Side-chain substitutions in a nanobody designed against CinA

The target was the C-terminal domain of bacterial CinA type S: MDPRLDAEALAGVIGTDFQARTRRLLHQLSGTGRMLATAESCTGGLLASLFTDIPGASHVLDRGLVVYSLRAKQDLLGVPEEMLETHGAVSKPVAVAMAEALVRQDGPDIGVSITGYADTGPEPGLVHMAVAHAGGDTVHRVRRFGTVGRGAVRLRTLSAALDLLEETL

The starting binder was a nanobody: QVQLVESGGGLVQPGGSLRLSCVASGFTFGGDVVNWFRQAPGKEREFVAGVSGEYDATYYADSVKGRFTVSRDDAKNTVYLQMNSLKPEDTGVYYCKRISFELDSFLWGQGTQVTVSS

Backbone model:
Amino acid sequence: MDPRLDAEALAGVIGTDFQARTRRLLHQLSGTGRMLATAESCTGGLLASLFTDIPGASHVLDRGLVVYSLRAKQDLLGVPEEMLETHGAVSKPVAVAMAEALVRQDGPDIGVSITGYADTGPEPGLVHMAVAHAGGDTVHRVRRFGTVGRGAVRLRTLSAALDLLEETL
Amino acid sequence: QVQLVESGGGLVQPGGSLRLSCVASGFTFGGDVVNWFRQAPGKEREFVAGVSGEYDATYYADSVKGRFTVSRDDAKNTVYLQMNSLKPEDTGVYYCKRISFELDSFLWGQGTQVTVSS
């Protein structure tokens, strides 16, 4: 069998550290009876993919939304148009609004948002993220990774998102 | 046949204690997550406490923290819920739920009634 076609072959691309952290998070969320949703822009669904790469993720991950355009953020998450116009899509208010929208709709207990510039835009490497808890506080985090390339920004963002999620559980 | 059987429920006065048991038949808990939920009449089923076998970690809803303790005995293939300082609002049917990440499946028990009343 070609190991590149095996389901575990994604570990070679993503890295086993991400899988171990994600598995522990899923067990913790499951052990508290909580569900998680994600909303991603610059990471393009990679955060949701970390979770779905773990067998049994359906017990915890409710949904993953990729909201790459301004319109998608409005349509799927209800981010106000004037908020996007005033602060820009890559901003604290938008990251917070995205995360809170995930938990507002009678489903997941935790919402994780990512909005940032991976390679292009006014500040490559600028990434805002937030973790919202139903009935609790929303915690925001910003990172400025610099001009390190699209792949590096995306991977560093995944690590930072997992850090934030780990710190708020 | 694979099943979970809860026992240990009953009628108790406020301030009393009960210990619930959740016994697995046809499989072992191993690294599985085992949660306790409860459902009061006319209300949604709510999380009470949980344990992860893989990480040896326990979790509690805020409403029971400090009063309830979840534990497991692998030799008896049993998960326990020790409930102390019981209140009328703890009344309900208590269910255990096993979540298997390896099998991508879950299993509910049939429930055991807990009634806290003066």

The site comprised a helical stretch of the target, from A20 to T32, the adjoining G33, and a loop and helix spanning I54 to V60. The binder's CDR2 loop lay against target R23, R24 and H27, while CDR3 reached across to target G56 and H59. Numbering is sequential along each chain and follows no antibody scheme. All structures and binding outcomes here were computed, and none was measured. Each candidate was compared with the baseline, the best design up to that point.

The first candidate carried N35->Y in CDR1, where the asparagine hydrogen-bonded to the backbone of target S30 and rested against G31. Computed binding went down sharply. No reliable pose emerged, but a ring was probably too bulky so near the target backbone.

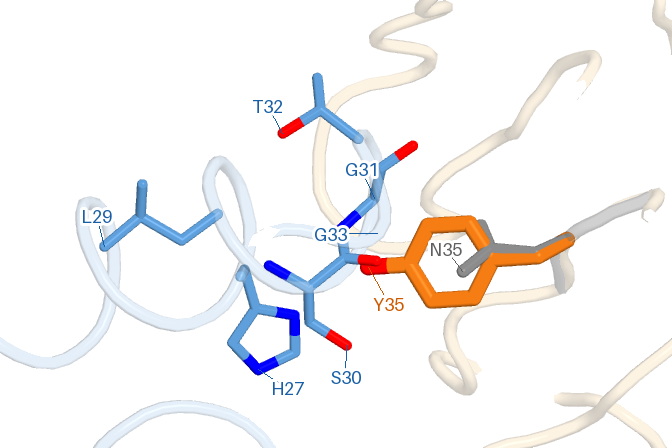
N35->Y is overlaid on the baseline pose, with the old side chain gray, the new one orange and target residues, including S30 and G31, blue. Here and below, any dashes link polar atoms that lie close in one sampled model; only those that persist from model to model count as bonds in the text.

Y55->R replaced a CDR2 tyrosine that lay against target R24 and H27 and hydrogen-bonded to the R24 backbone. The candidate ranked far lower and could not be placed with confidence. Losing the ring and bringing a positive charge near R24 may both have contributed.

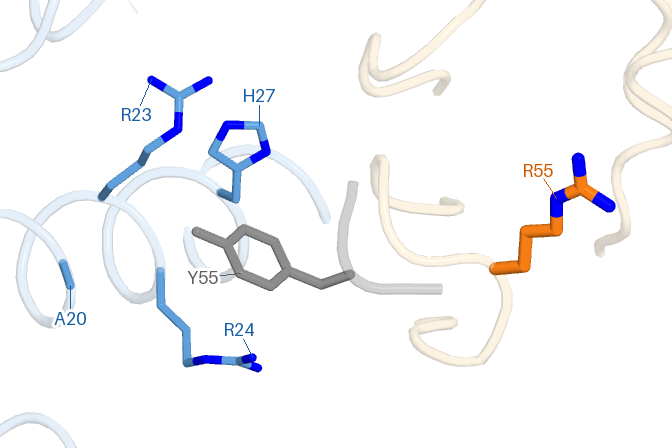
Y55->R is overlaid on the baseline pose beside target R24 and H27.

S52->A removed a CDR2 hydroxyl that hydrogen-bonded to target H27. Predicted binding was greatly reduced, and the pose became uncertain. Since alanine is otherwise much like serine, the hydrogen bond probably mattered.

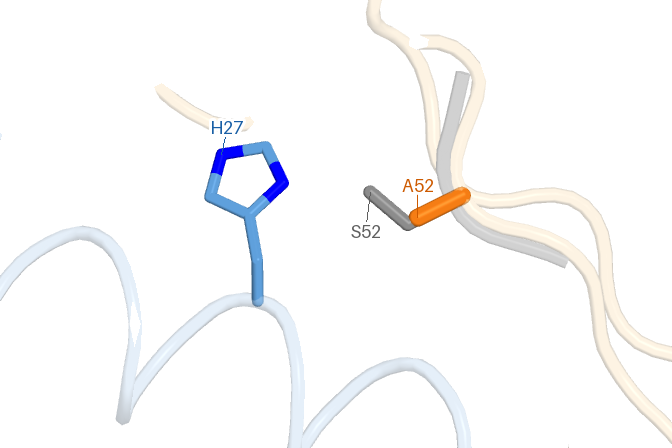
S52->A is overlaid on the baseline pose beside target H27.

In CDR3, F101->W enlarged a ring that touched target L26, H27, S30, P55 and G56. This was predicted to be strongly deleterious. There was no dependable pose, suggesting that the space between the target's helix and loop could not accommodate an indole.

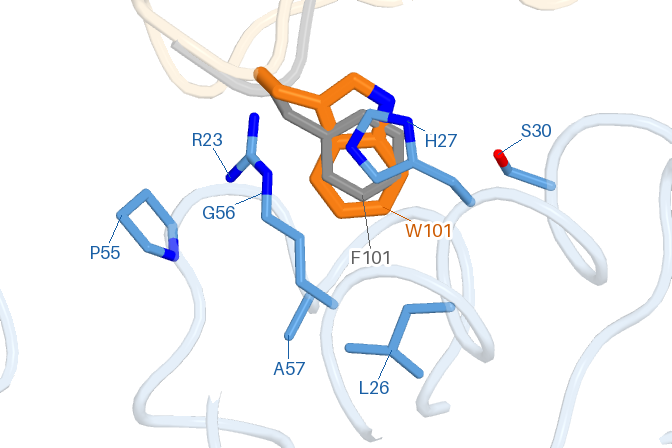
F101->W is shown with target L26, H27, S30 and G56.

F101->L put a smaller, branched side chain in place of the same ring. It came out far behind in the prediction, with no trustworthy placement. Hydrophobicity alone was apparently insufficient without the flat shape of phenylalanine.

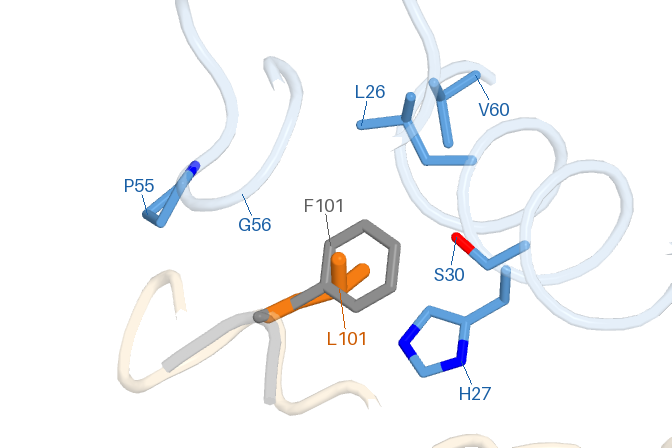
F101->L is shown with target L26, H27, S30 and V60.

F106->P changed a CDR3 residue that leaned on target H59. Computed binding went up, and this candidate became the baseline. Proline still touched H59, while its neighbors rearranged. Binder I99 gained contact with target S30, and binder F101 with target V60. A backbone hydrogen bond to H59 passed from binder S105 to L103, and binder D104 lost a hydrogen bond to target S58. Proline restricts the backbone and may have favored a better-fitting loop shape.

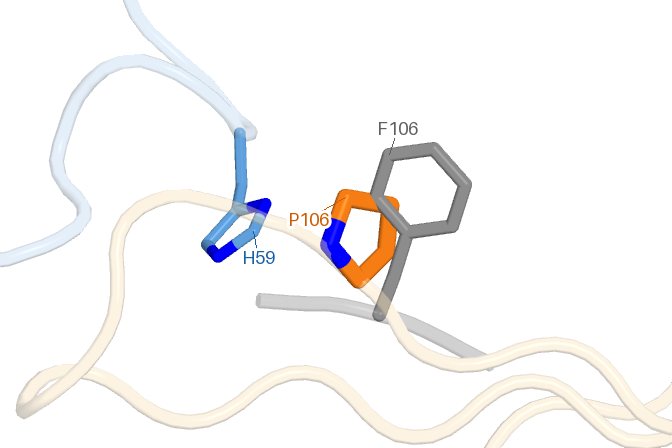
F106->P is shown with target H59.

With P106 in place, Y55->S exchanged the ring lying against target R24 and H27 for a short polar side chain. The candidate ranked far lower and lacked a reliable pose. Serine was probably too small to cover that surface.

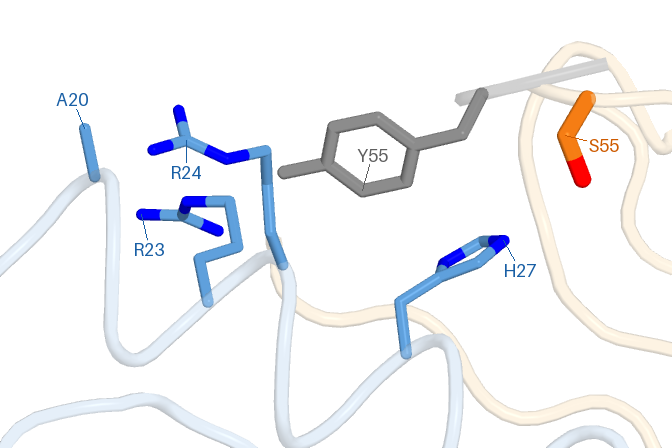
Y55->S is shown with target R23, R24 and H27.

F101->R replaced a ring that now touched target L26, H27, S30, I54, G56, H59 and V60. Predicted binding fell steeply, leaving the placement uncertain. A charged group would be expected to suit these partly nonpolar surroundings poorly.

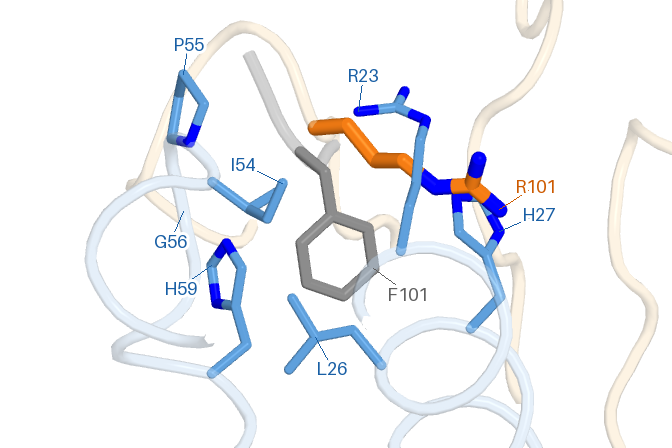
F101->R is overlaid on the baseline pose near target L26, H27, I54 and H59.

Y59->F removed the hydroxyl from a CDR2 ring covering target Q28, G31 and T32. The substitution was predicted to be neutral and was not kept. Phenylalanine made the same contacts, so the hydroxyl seemed dispensable. Elsewhere, binder D104 lost a backbone hydrogen bond to target S58 at no evident cost.

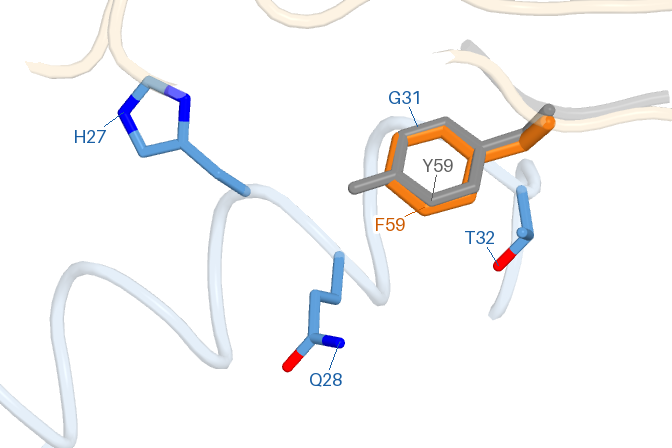
Y59->F is shown with target Q28, G31 and T32.

F101->Y added a hydroxyl to the ring that sat between target L26 and H27 in the helix and I54 and G56 in the loop. Computed binding went down markedly, and no convincing pose was found. The pocket may have offered the hydroxyl neither room nor a hydrogen-bonding partner.

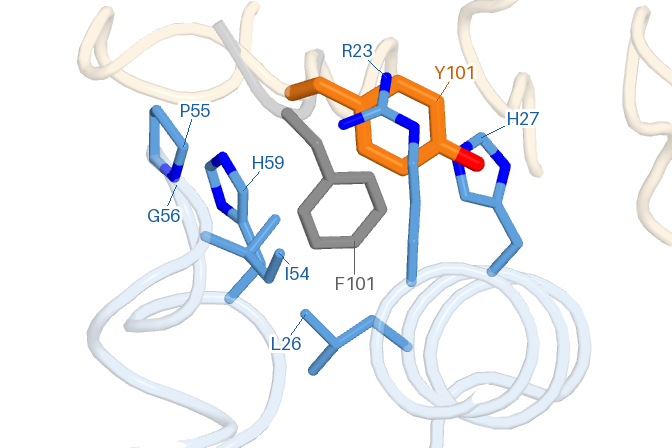
F101->Y is overlaid on the baseline pose near target L26, H27, I54 and G56.

S52->D put a carboxylate in place of the hydroxyl bonded to target H27. Predicted binding was improved, and D52 joined P106 in the baseline. Aspartate both hydrogen-bonded to H27 and packed against it, plausibly making a better partner for the histidine. The gain came even though binder V33 lost its packing against H27, binder E54 its packing against target R23, and binder Y55 its hydrogen bond to the target R24 backbone. Binder E44 also came near the like-charged target D106.

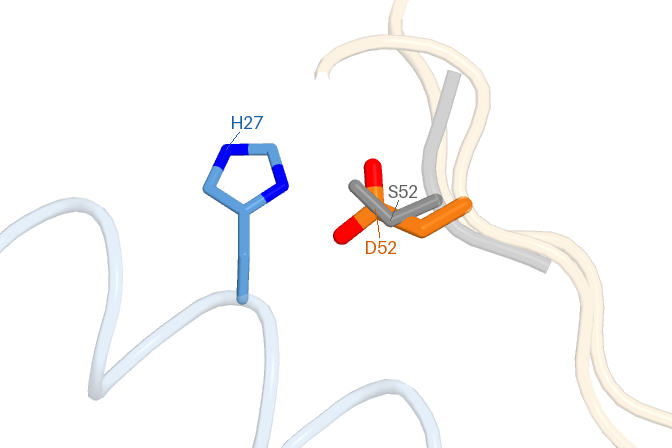
S52->D is shown with target H27.

F101->E introduced an acid where the ring, in the new baseline, met target L26, H27, S30 and G56. The candidate came out far behind in the prediction and had no well-defined pose. As with arginine, the likely costs were the loss of ring packing and the burial of a charge.

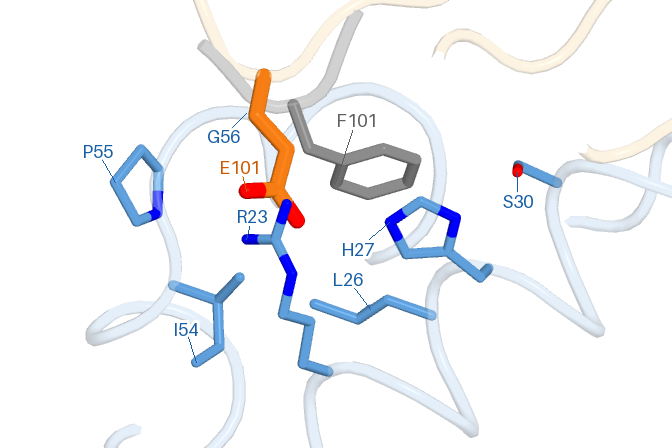
F101->E is overlaid on the baseline pose near target L26, H27, S30 and G56.

T58->I altered a CDR2 threonine that had no persistent contact with the target. Predicted binding was essentially unchanged, and threonine was retained. Isoleucine made no lasting contact either, which probably explains why the exchange mattered so little.

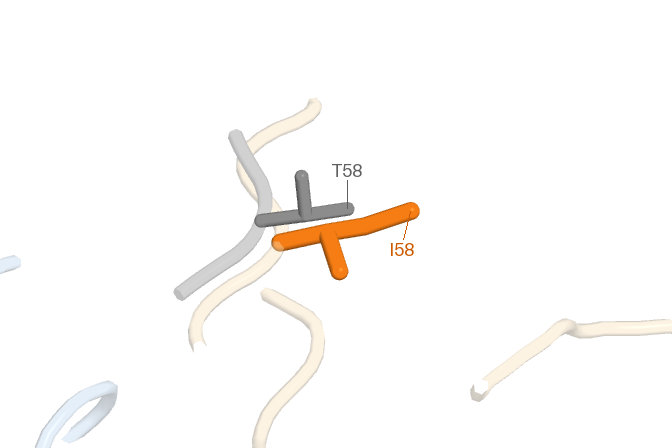
T58->I is shown with no target residue near enough to be drawn.

Y55->W placed a larger aromatic group where tyrosine rested on target R24 and H27. The candidate ranked lower, though the drop was smaller than with arginine or serine. Tryptophan kept both contacts and also reached target R23. Meanwhile, binder Y59 lost contact with target Q28, and binder E44 moved away from target D106. The indole seemed to do part of the tyrosine's job, but its bulk may have shifted the neighboring packing.

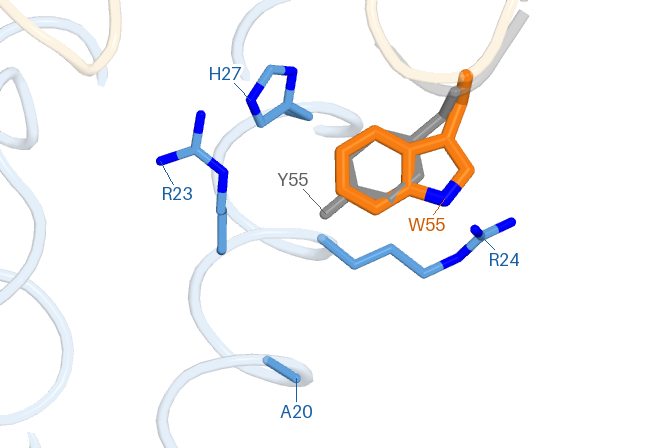
Y55->W is shown with target R23, R24 and H27.

N35->S shortened the CDR1 side chain that hydrogen-bonded to the backbone of target S30. Computed binding stayed about level, and the baseline kept its asparagine. Serine bonded to the backbone of target G31 instead, while binder V33 regained contact with target H27 and binder F37 reached target G33. Taken with the tyrosine result, this suggested that the position suited a small polar group able to bond to the target backbone.

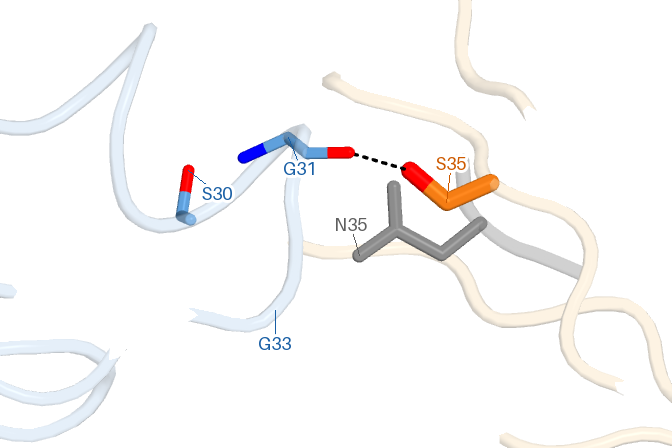
N35->S is shown with target S30, G31 and G33.

G50->I added a branched side chain at a CDR2 glycine that only grazed target G31. The substitution was predicted to be highly deleterious. The binder could not be placed reliably, perhaps because the end of the target helix lay too close to leave room for isoleucine.

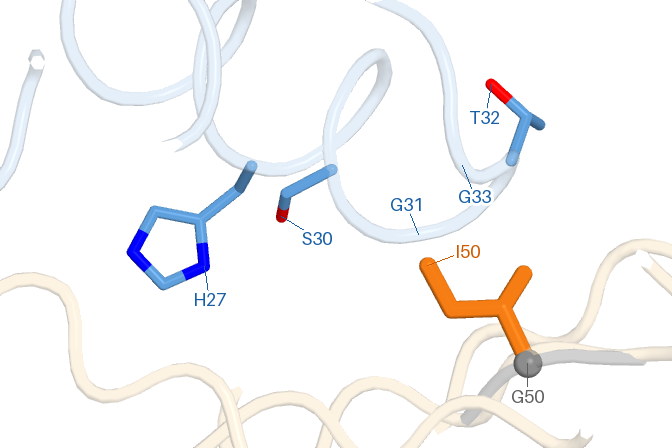
G50->I is overlaid on the baseline pose near target S30, G31 and T32.

Y55->E swapped the ring on target R24 and H27 for a negatively charged side chain. Predicted binding was much reduced. Glutamate scarcely brushed either residue, and binder S100 and L103 lost their backbone hydrogen bonds to target H59. A charge complementary to the nearby arginines was apparently no replacement for aromatic packing.

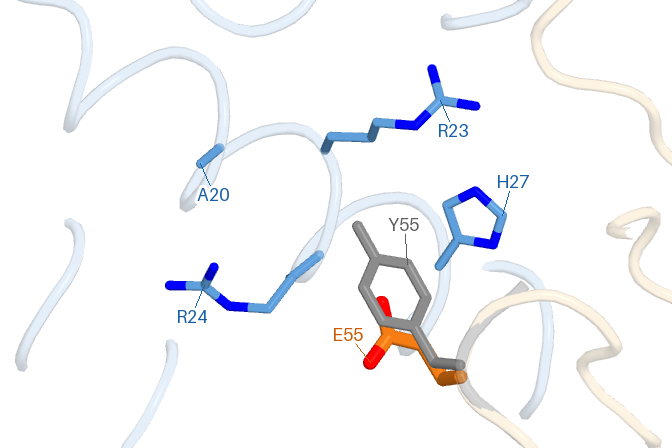
Y55->E is shown with target R23, R24 and H27.

The best design overall carried F106->P and S52->D. It ranked far higher than the starting nanobody, and its interface was predicted with moderate confidence.

Its sequence was: QVQLVESGGGLVQPGGSLRLSCVASGFTFGGDVVNWFRQAPGKEREFVAGVDGEYDATYYADSVKGRFTVSRDDAKNTVYLQMNSLKPEDTGVYYCKRISFELDSPLWGQGTQVTVSS

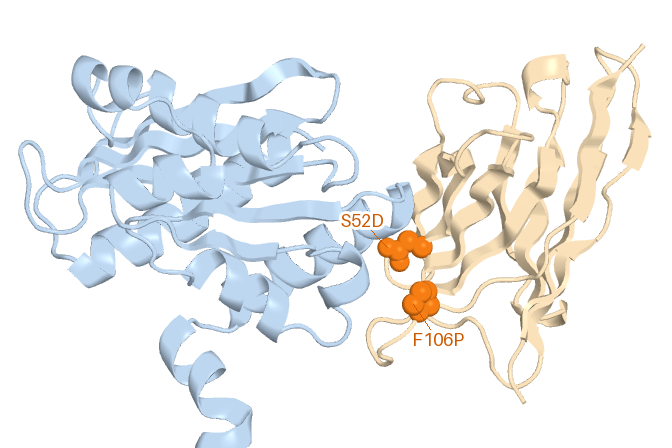
The whole final complex is shown with the target pale blue, the binder pale orange, and the substituted side chains D52 and P106 as orange spheres.

The predictions favored a binder that surrounded target H27 with polar partners and well-fitted rings. Binder D52 and E54 both hydrogen-bonded to that histidine, and E54 also formed a salt bridge with target R23. At position 52, aspartate was preferred to serine, and serine was much preferred to alanine. Position 101 called for phenylalanine, since tryptophan, tyrosine, leucine, arginine and glutamate all ranked far below it. Position 55 did best with tyrosine, less well with tryptophan, and poorly with each nonaromatic residue tried.

At the end of the target helix, binder F47 and Y59 covered target G31 and T32, and phenylalanine served about as well as tyrosine at binder position 59. Close by, the predictions favored a small hydrogen-bonding side chain at position 35 and glycine over isoleucine at position 50. In CDR3 they favored proline at position 106, with target H59 held by binder I99 and P106 and by the backbones of S100 and L103. The changes to avoid, on these computed results, were added bulk at binder positions 35 and 50, loss of the hydrogen bond at 52, and a charge or a differently sized side chain at 55 or 101.